# Side-chain recognition between a minibinder and a DUF6883 protein

The target is a DUF6883 domain-containing protein from unclassified Synechococcales.

Target sequence: MYLQNAIIEPRKLGGYLLDLDHPQGMGKCIYLMRAGFRPEEPEVLEQAILRLVASVEAVYDGEDSGRFFYSVTGPIYGPLNVVGAKTIWEMNNDEPRLYDFRFVTLKPRQRWK

Starting minibinder: QLLKNISIADFKALLVAFLTGKEFAELKENTILYKFLEDFYKKVVELAEKNDDDDLGDKIKELMKKMVEEYNSQ

Backbone model:
Amino acid sequence: MYLQNAIIEPRKLGGYLLDLDHPQGMGKCIYLMRAGFRPEEPEVLEQAILRLVASVEAVYDGEDSGRFFYSVTGPIYGPLNVVGAKTIWEMNNDEPRLYDFRFVTLKPRQRWK
Amino acid sequence: QLLKNISIADFKALLVAFLTGKEFAELKENTILYKFLEDFYKKVVELAEKNDDDDLGDKIKELMKKMVEEYNSQ
Repeated sequence: MYLQNAIIEPRKLGGYLLDLDHPQGMGKCIYLMRAGFRPEEPEVLEQAILRLVASVEAVYDGEDSGRFFYSVTGPIYGPLNVVGAKTIWEMNNDEPRLYDFRFVTLKPRQRWK
Repeated sequence: QLLKNISIADFKALLVAFLTGKEFAELKENTILYKFLEDFYKKVVELAEKNDDDDLGDKIKELMKKMVEEYNSQ
């Protein structure tokens, strides 16, 4: 299944994944900056993640307290380098007509194949 | 050497220079520092693959302190 309506909250980009001072995000920021992503250009990272979501099918990744998760694993094409990542998405069915998939986190995957 | 007794803040600034692909004059002349930054990067990625987000920040802080101490002891 390819994810439909993938949504990345802006705070996940500049305030987490690209924030060297974020306790949970710092290691991910280091990884992503090596690929050429920069805190001042969060839209570049957003588009690279959405490219992955559009090109690789999601896999069901379990349930926690009635919330359903999907993962998309593959290449993130950065300006300087290609790096592997597992992206995790929560299915939000609060929308009356469509399921939204909200970005949860990204985990480095040096061996993504 | 030109960069001795660096602080954690100094290491973070040098790390940004390393990650962005720009070289300071000091990085070009200090291949030891460059190797420490490269080793730090590799170990950070390993930690981020193997650990839950809850523990990751503390483990990276400990790694950074250890590596700055090792660099300063040369």

Every structure and outcome here is a computed view of the interface, not a laboratory measurement.

## Binder helix 1 and its neighbours

The first variant carries the binder mutations K12R/K42N, and predicted affinity rises. In helix 1, R12 keeps the lysine's salt bridge to target D21 and also rests against target L20, perhaps helped by its broader charged head. Position 42, in helix 3, makes no lasting contact before or after, while binder K61 newly meets target M26. Neither mutation is tested alone, and both are carried forward in the best design so far.

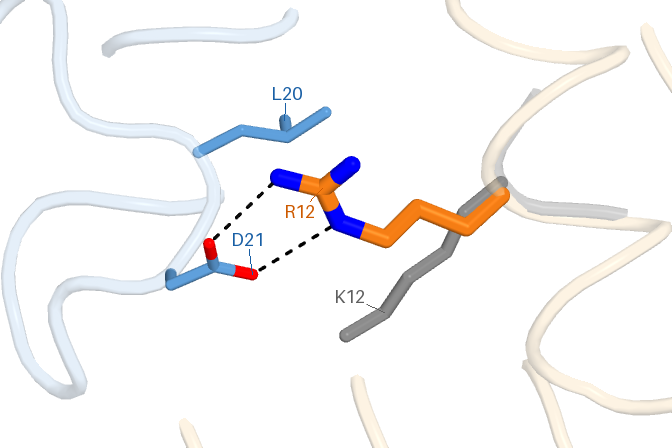
K12R beside target L20 and D21, with the old side chain gray, the new one orange and target residues blue. Throughout, dashed lines are the polar contacts of just the one model drawn; the text follows the consensus of the predictions, so the two can differ.

L15T/L19Q, both in helix 1, is predicted to be very harmful. Both leucines originally lie against target I30, and L19 also reaches target M33 and R34. With the polar replacements, the binder cannot be placed reliably, which suggests that this largely hydrophobic patch of the target helix needs a nonpolar partner.

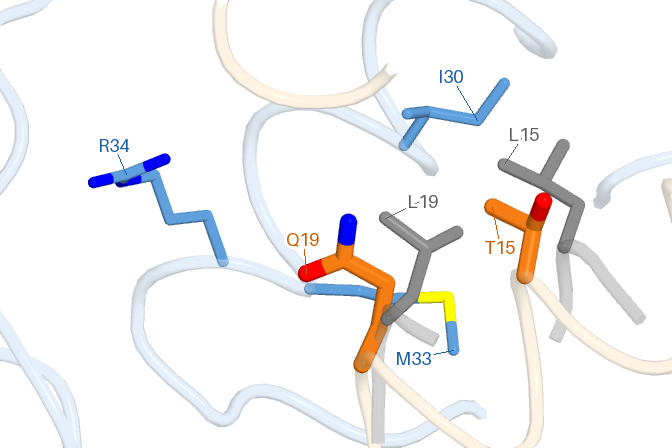
L15T and L19Q with target I30, M33 and R34.

With V16A/E49K, predicted affinity falls sharply. V16 in helix 1 only grazes target L20, whereas E49 in helix 3 lies along target P108, R109 and Q110 and hydrogen-bonds to the Q110 backbone. The variant has no dependable binding geometry. Repulsion between the new lysine and target R109 is plausible, though the smaller residue at 16 may contribute.

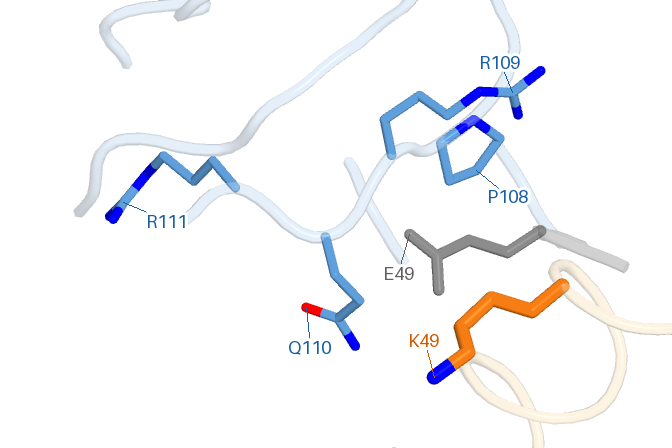
E49K with target P108, R109, Q110 and R111.

L19F/I60V also brings a large fall in predicted affinity. F19 still meets target I30, M33 and R34, and V60 in helix 4 keeps target M26 while adding G27. However, binder L15 loses target I30, and binder F18 loses its backbone hydrogen bond to target R34. The bulky ring may keep its own partners while lifting its neighbours away.

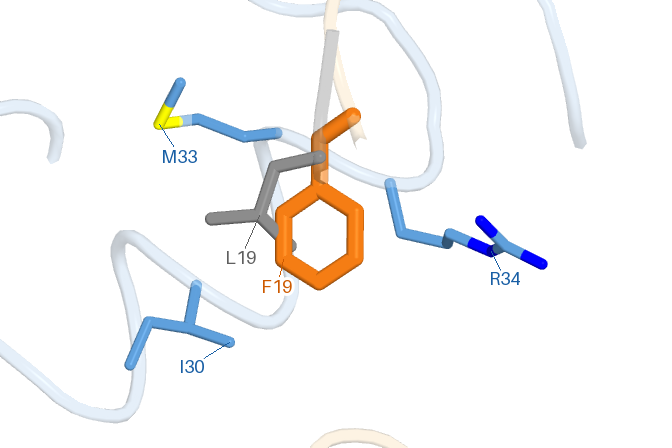
L19F with target I30, M33 and R34.

The single mutation V16Y is predicted to be harmful. Where valine skims target L20, tyrosine reaches target M33. Binder R12 trades its packing against L20 for a hydrogen bond to that residue's backbone, and binder K61 leaves target M26. Accommodating the larger side chain apparently costs more than its new contact returns.

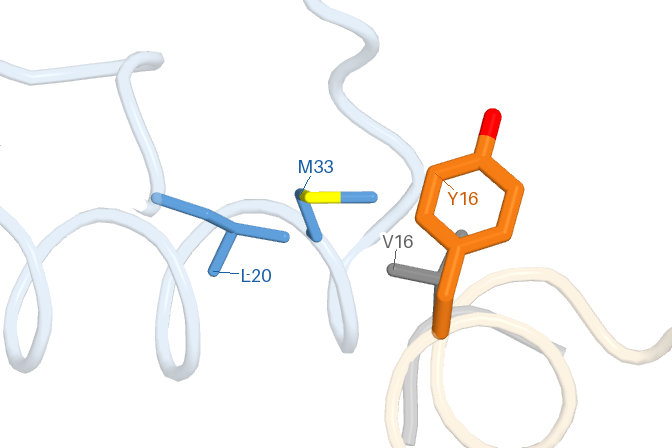
V16Y with target L20 and M33.

## Binder helix 3, the target helix and the segment around target P108

Y41K/L56V is predicted to be strongly harmful. Y41 in helix 3 covers target I30 and R34; lysine gives up I30 and brings a positive charge close to R34, a likely source of repulsion. Binder F18 also loses its hold on R34, and binder A48 leaves target P108. In helix 4, either residue at 56 merely brushes target P23.

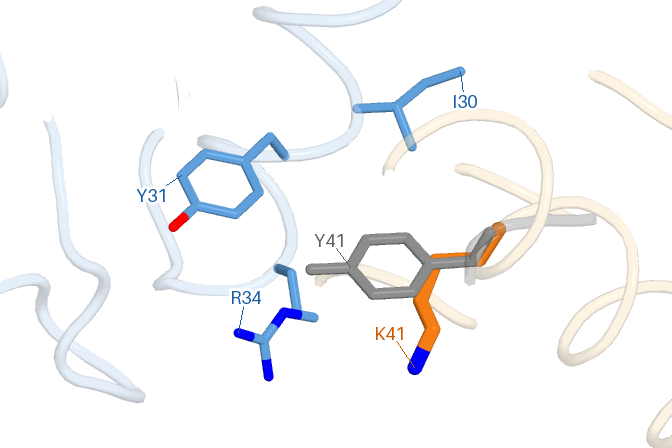
Y41K with target I30, Y31 and R34.

When the same positions carry Y41R/L56W, predicted affinity drops steeply. R41 retains target I30 but not R34, while W56 now lies against target G27 and K28. The binder shifts, gaining some contacts with target L20 and M26 but losing the packing of its L15 and the hydrogen bond of its F18. Either the added charge or the added bulk could drive this movement.

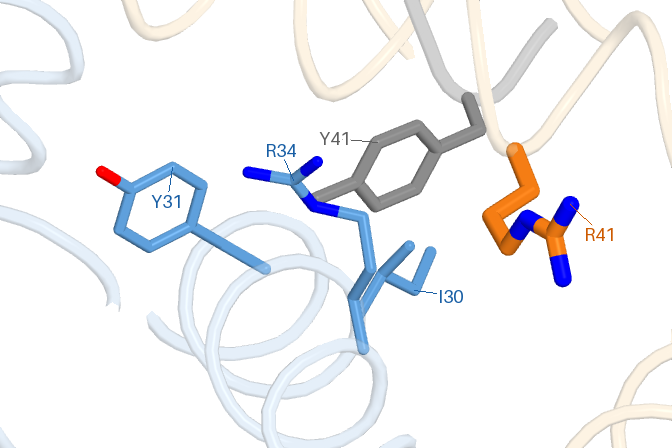
Y41R with target I30, Y31 and R34.

L19M/E49I is predicted to be very harmful. M19 holds target I30 and M33 but lets go of R34. I49 stays against target P108 and Q110, without the R109 contact or the hydrogen bond to the Q110 backbone, and binder V45 loses Q110 as well. Hydrophobic character alone seems insufficient: shape may matter at 19, and polarity at 49.

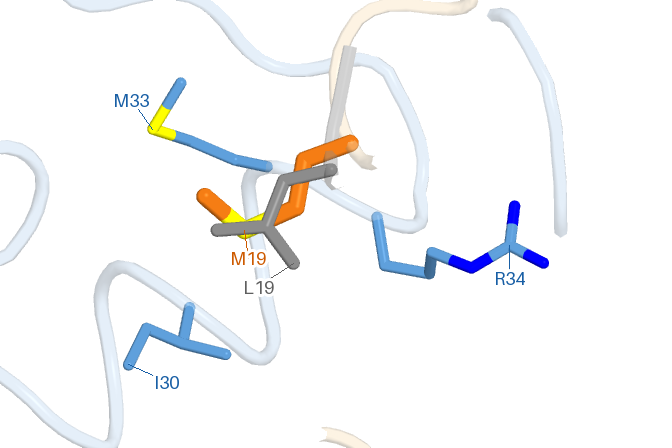
L19M with target I30, M33 and R34.

E49Q/L56I is predicted to be harmless, leaving modelled affinity about the same. Q49 keeps target P108 and Q110, including the backbone hydrogen bond. It loses target R109, which forms a salt bridge with binder D52 instead, and I56 gives up the faint contact with target P23. A negative charge at 49 thus appears dispensable in this setting. The mutations are not carried forward.

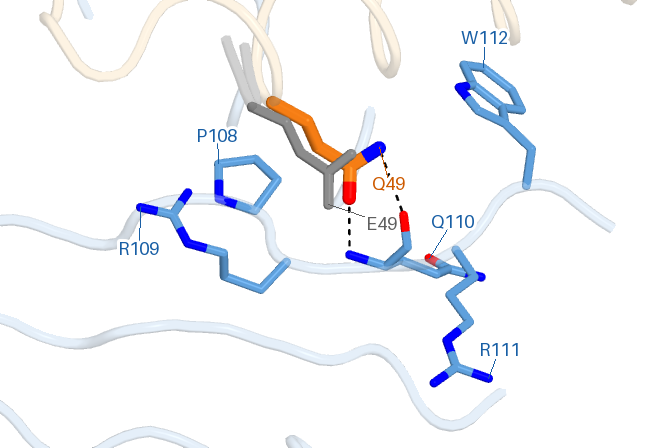
E49Q with target P108, R109, Q110, R111 and W112.

For Y41F/E49R, predicted affinity falls a long way, and no reliable bound arrangement emerges. Y41F removes the hydroxyl from the ring that covers target I30 and R34, while E49R reverses the charge beside target R109. The resemblance to the variant containing E49K points toward repulsion, but a role for the hydroxyl cannot be excluded.

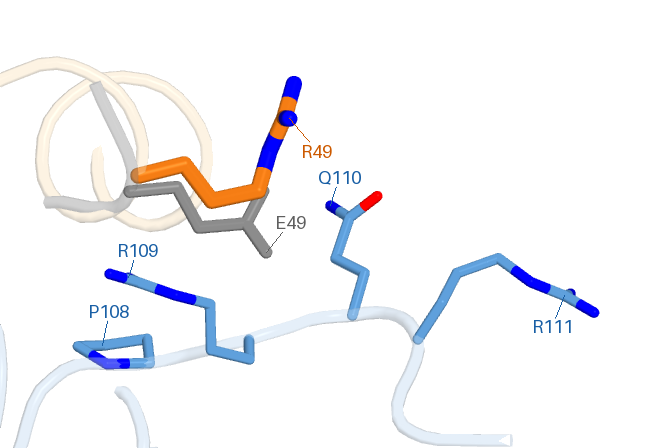
E49R with target P108, R109, Q110 and R111.

Y41D/V44D is predicted to be severely harmful. In the best design so far, these helix 3 residues share target I30, with Y41 extending to target R34 and V44 to target G27. The variant's placement is too uncertain to show contacts. Burying carboxylates here probably carries a heavy cost in lost hydration, even with an arginine nearby.

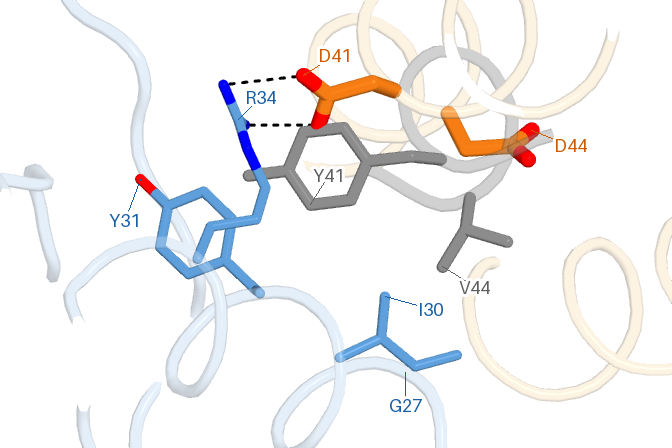
Y41D and V44D with target G27, I30, Y31 and R34.

## Binder helix 4 and the start of the target helix

Predicted affinity falls with F40L/L56F. In helix 3, the light touch of F40 on target I30 disappears with leucine. In helix 4, F56 meets target G27, whereas L56 only skirts target P23. These small contact changes do not clearly explain the result.

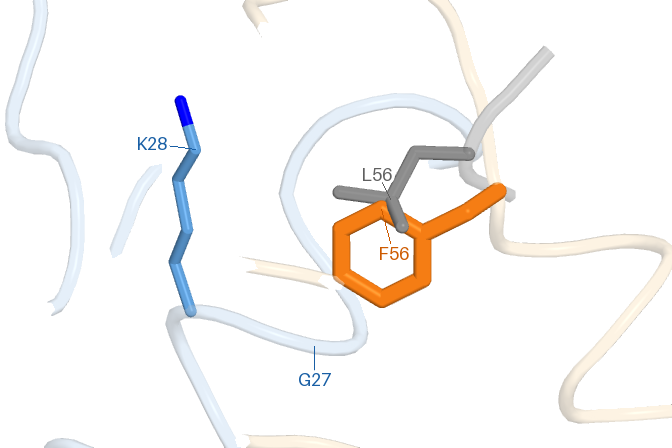
L56F with target G27 and K28.

F18L/I60V is predicted to be harmful. F18 in helix 1 lies against target R34 and hydrogen-bonds to it through the binder backbone; L18 does neither. V60 contacts target M26, as isoleucine does. The aromatic ring may help position R34, although I60V appears in both this variant and the one containing L19F and could impose its own cost.

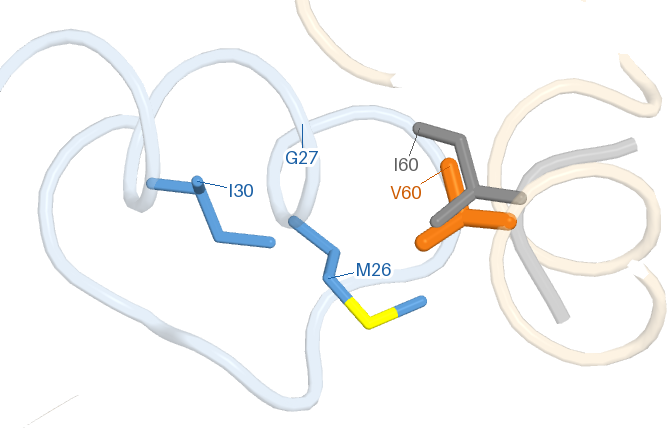
I60V with target M26, G27 and I30.

With L19S/I60K, predicted affinity falls greatly. S19 still touches target I30 and M33, and a backbone-to-backbone hydrogen bond replaces the packing against target R34. K60 remains beside target M26. Binder F40 and V45 gain contacts, but binder F18 loses its hydrogen bond and binder K61 loses M26. A small polar residue and a charged one presumably bury these surfaces less well than leucine and isoleucine.

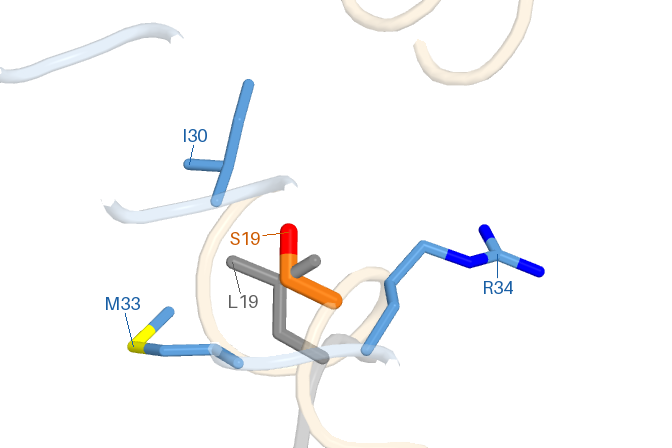
L19S with target I30, M33 and R34.

## The end of binder helix 3

F40M/E49A is predicted to be harmful. M40 loses the marginal contact with target I30, and binder V44 leaves target G27. A49 keeps target P108 and hydrogen-bonds through its backbone to target R109, but no longer engages Q110. Comparison with the glutamine variant suggests that the bond to the Q110 backbone is worth keeping, although F40M may share the responsibility.

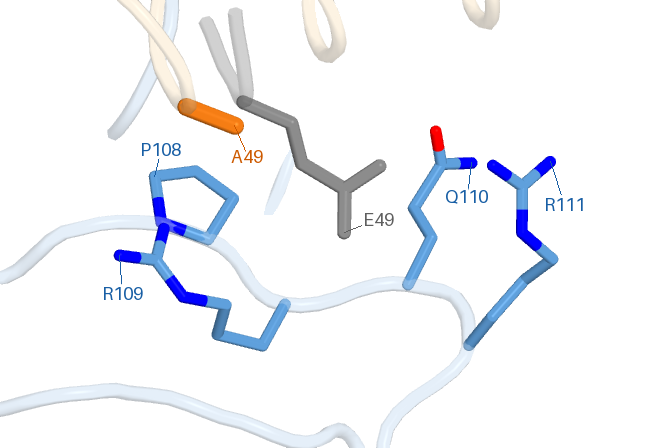
E49A with target P108, R109, Q110 and R111.

The single mutation A48L is predicted to be helpful. Alanine reaches only target P108, whereas leucine also spans target G27 and K28, and binder D52 gains a salt bridge to target R109. The longer nonpolar side chain seems to fill spare room between the target's helix and strand. A48L is carried forward.

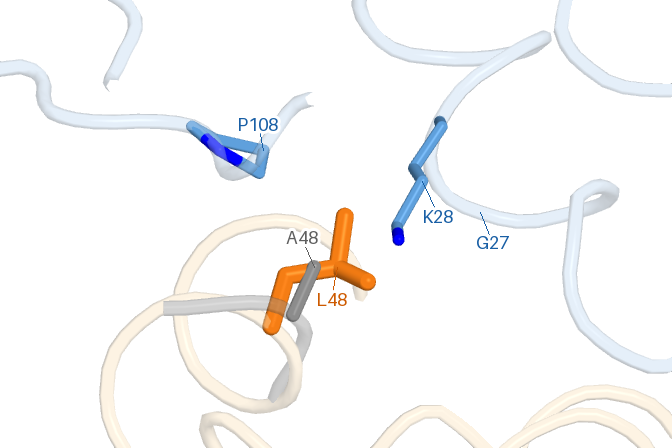
A48L with target G27, K28 and P108.

## The interface as a whole

The best design overall combines K12R/K42N/A48L, and its predicted affinity is far above that of the starting design, with a confidently modelled interface.

Final sequence: QLLKNISIADFRALLVAFLTGKEFAELKENTILYKFLEDFYNKVVELLEKNDDDDLGDKIKELMKKMVEEYNSQ

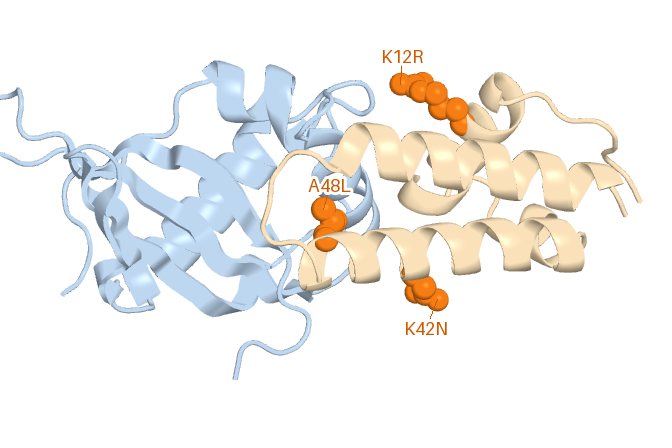
The final complex, with the target pale blue, the binder pale orange and the side chains that differ from the start as orange spheres.

The predictions favor a hydrophobic centre around target I30, built from binder L15, L19, F40, Y41 and V44. Binder F18 supports target R34, and binder I60 and K61 cover target M26. Leucine is preferred at 19 and tyrosine at 41, though every replacement there comes with a second mutation. The cleanest evidence is at 48, where leucine is favored over alanine and links target G27 and K28 to P108.

At the edges, the predictions favor polar partners: binder R12 against target D21, binder D52 against target R109, and glutamate or glutamine at 49 to hydrogen-bond with the backbone of target Q110. They disfavor variants with polar or charged replacements in the hydrophobic centre, or with positive charge at 41 or 49, near the target's arginines. Extra bulk is favored at 48, where there appears to be room, while variants that add aromatic rings at 16, 19 or 56 all lose predicted affinity.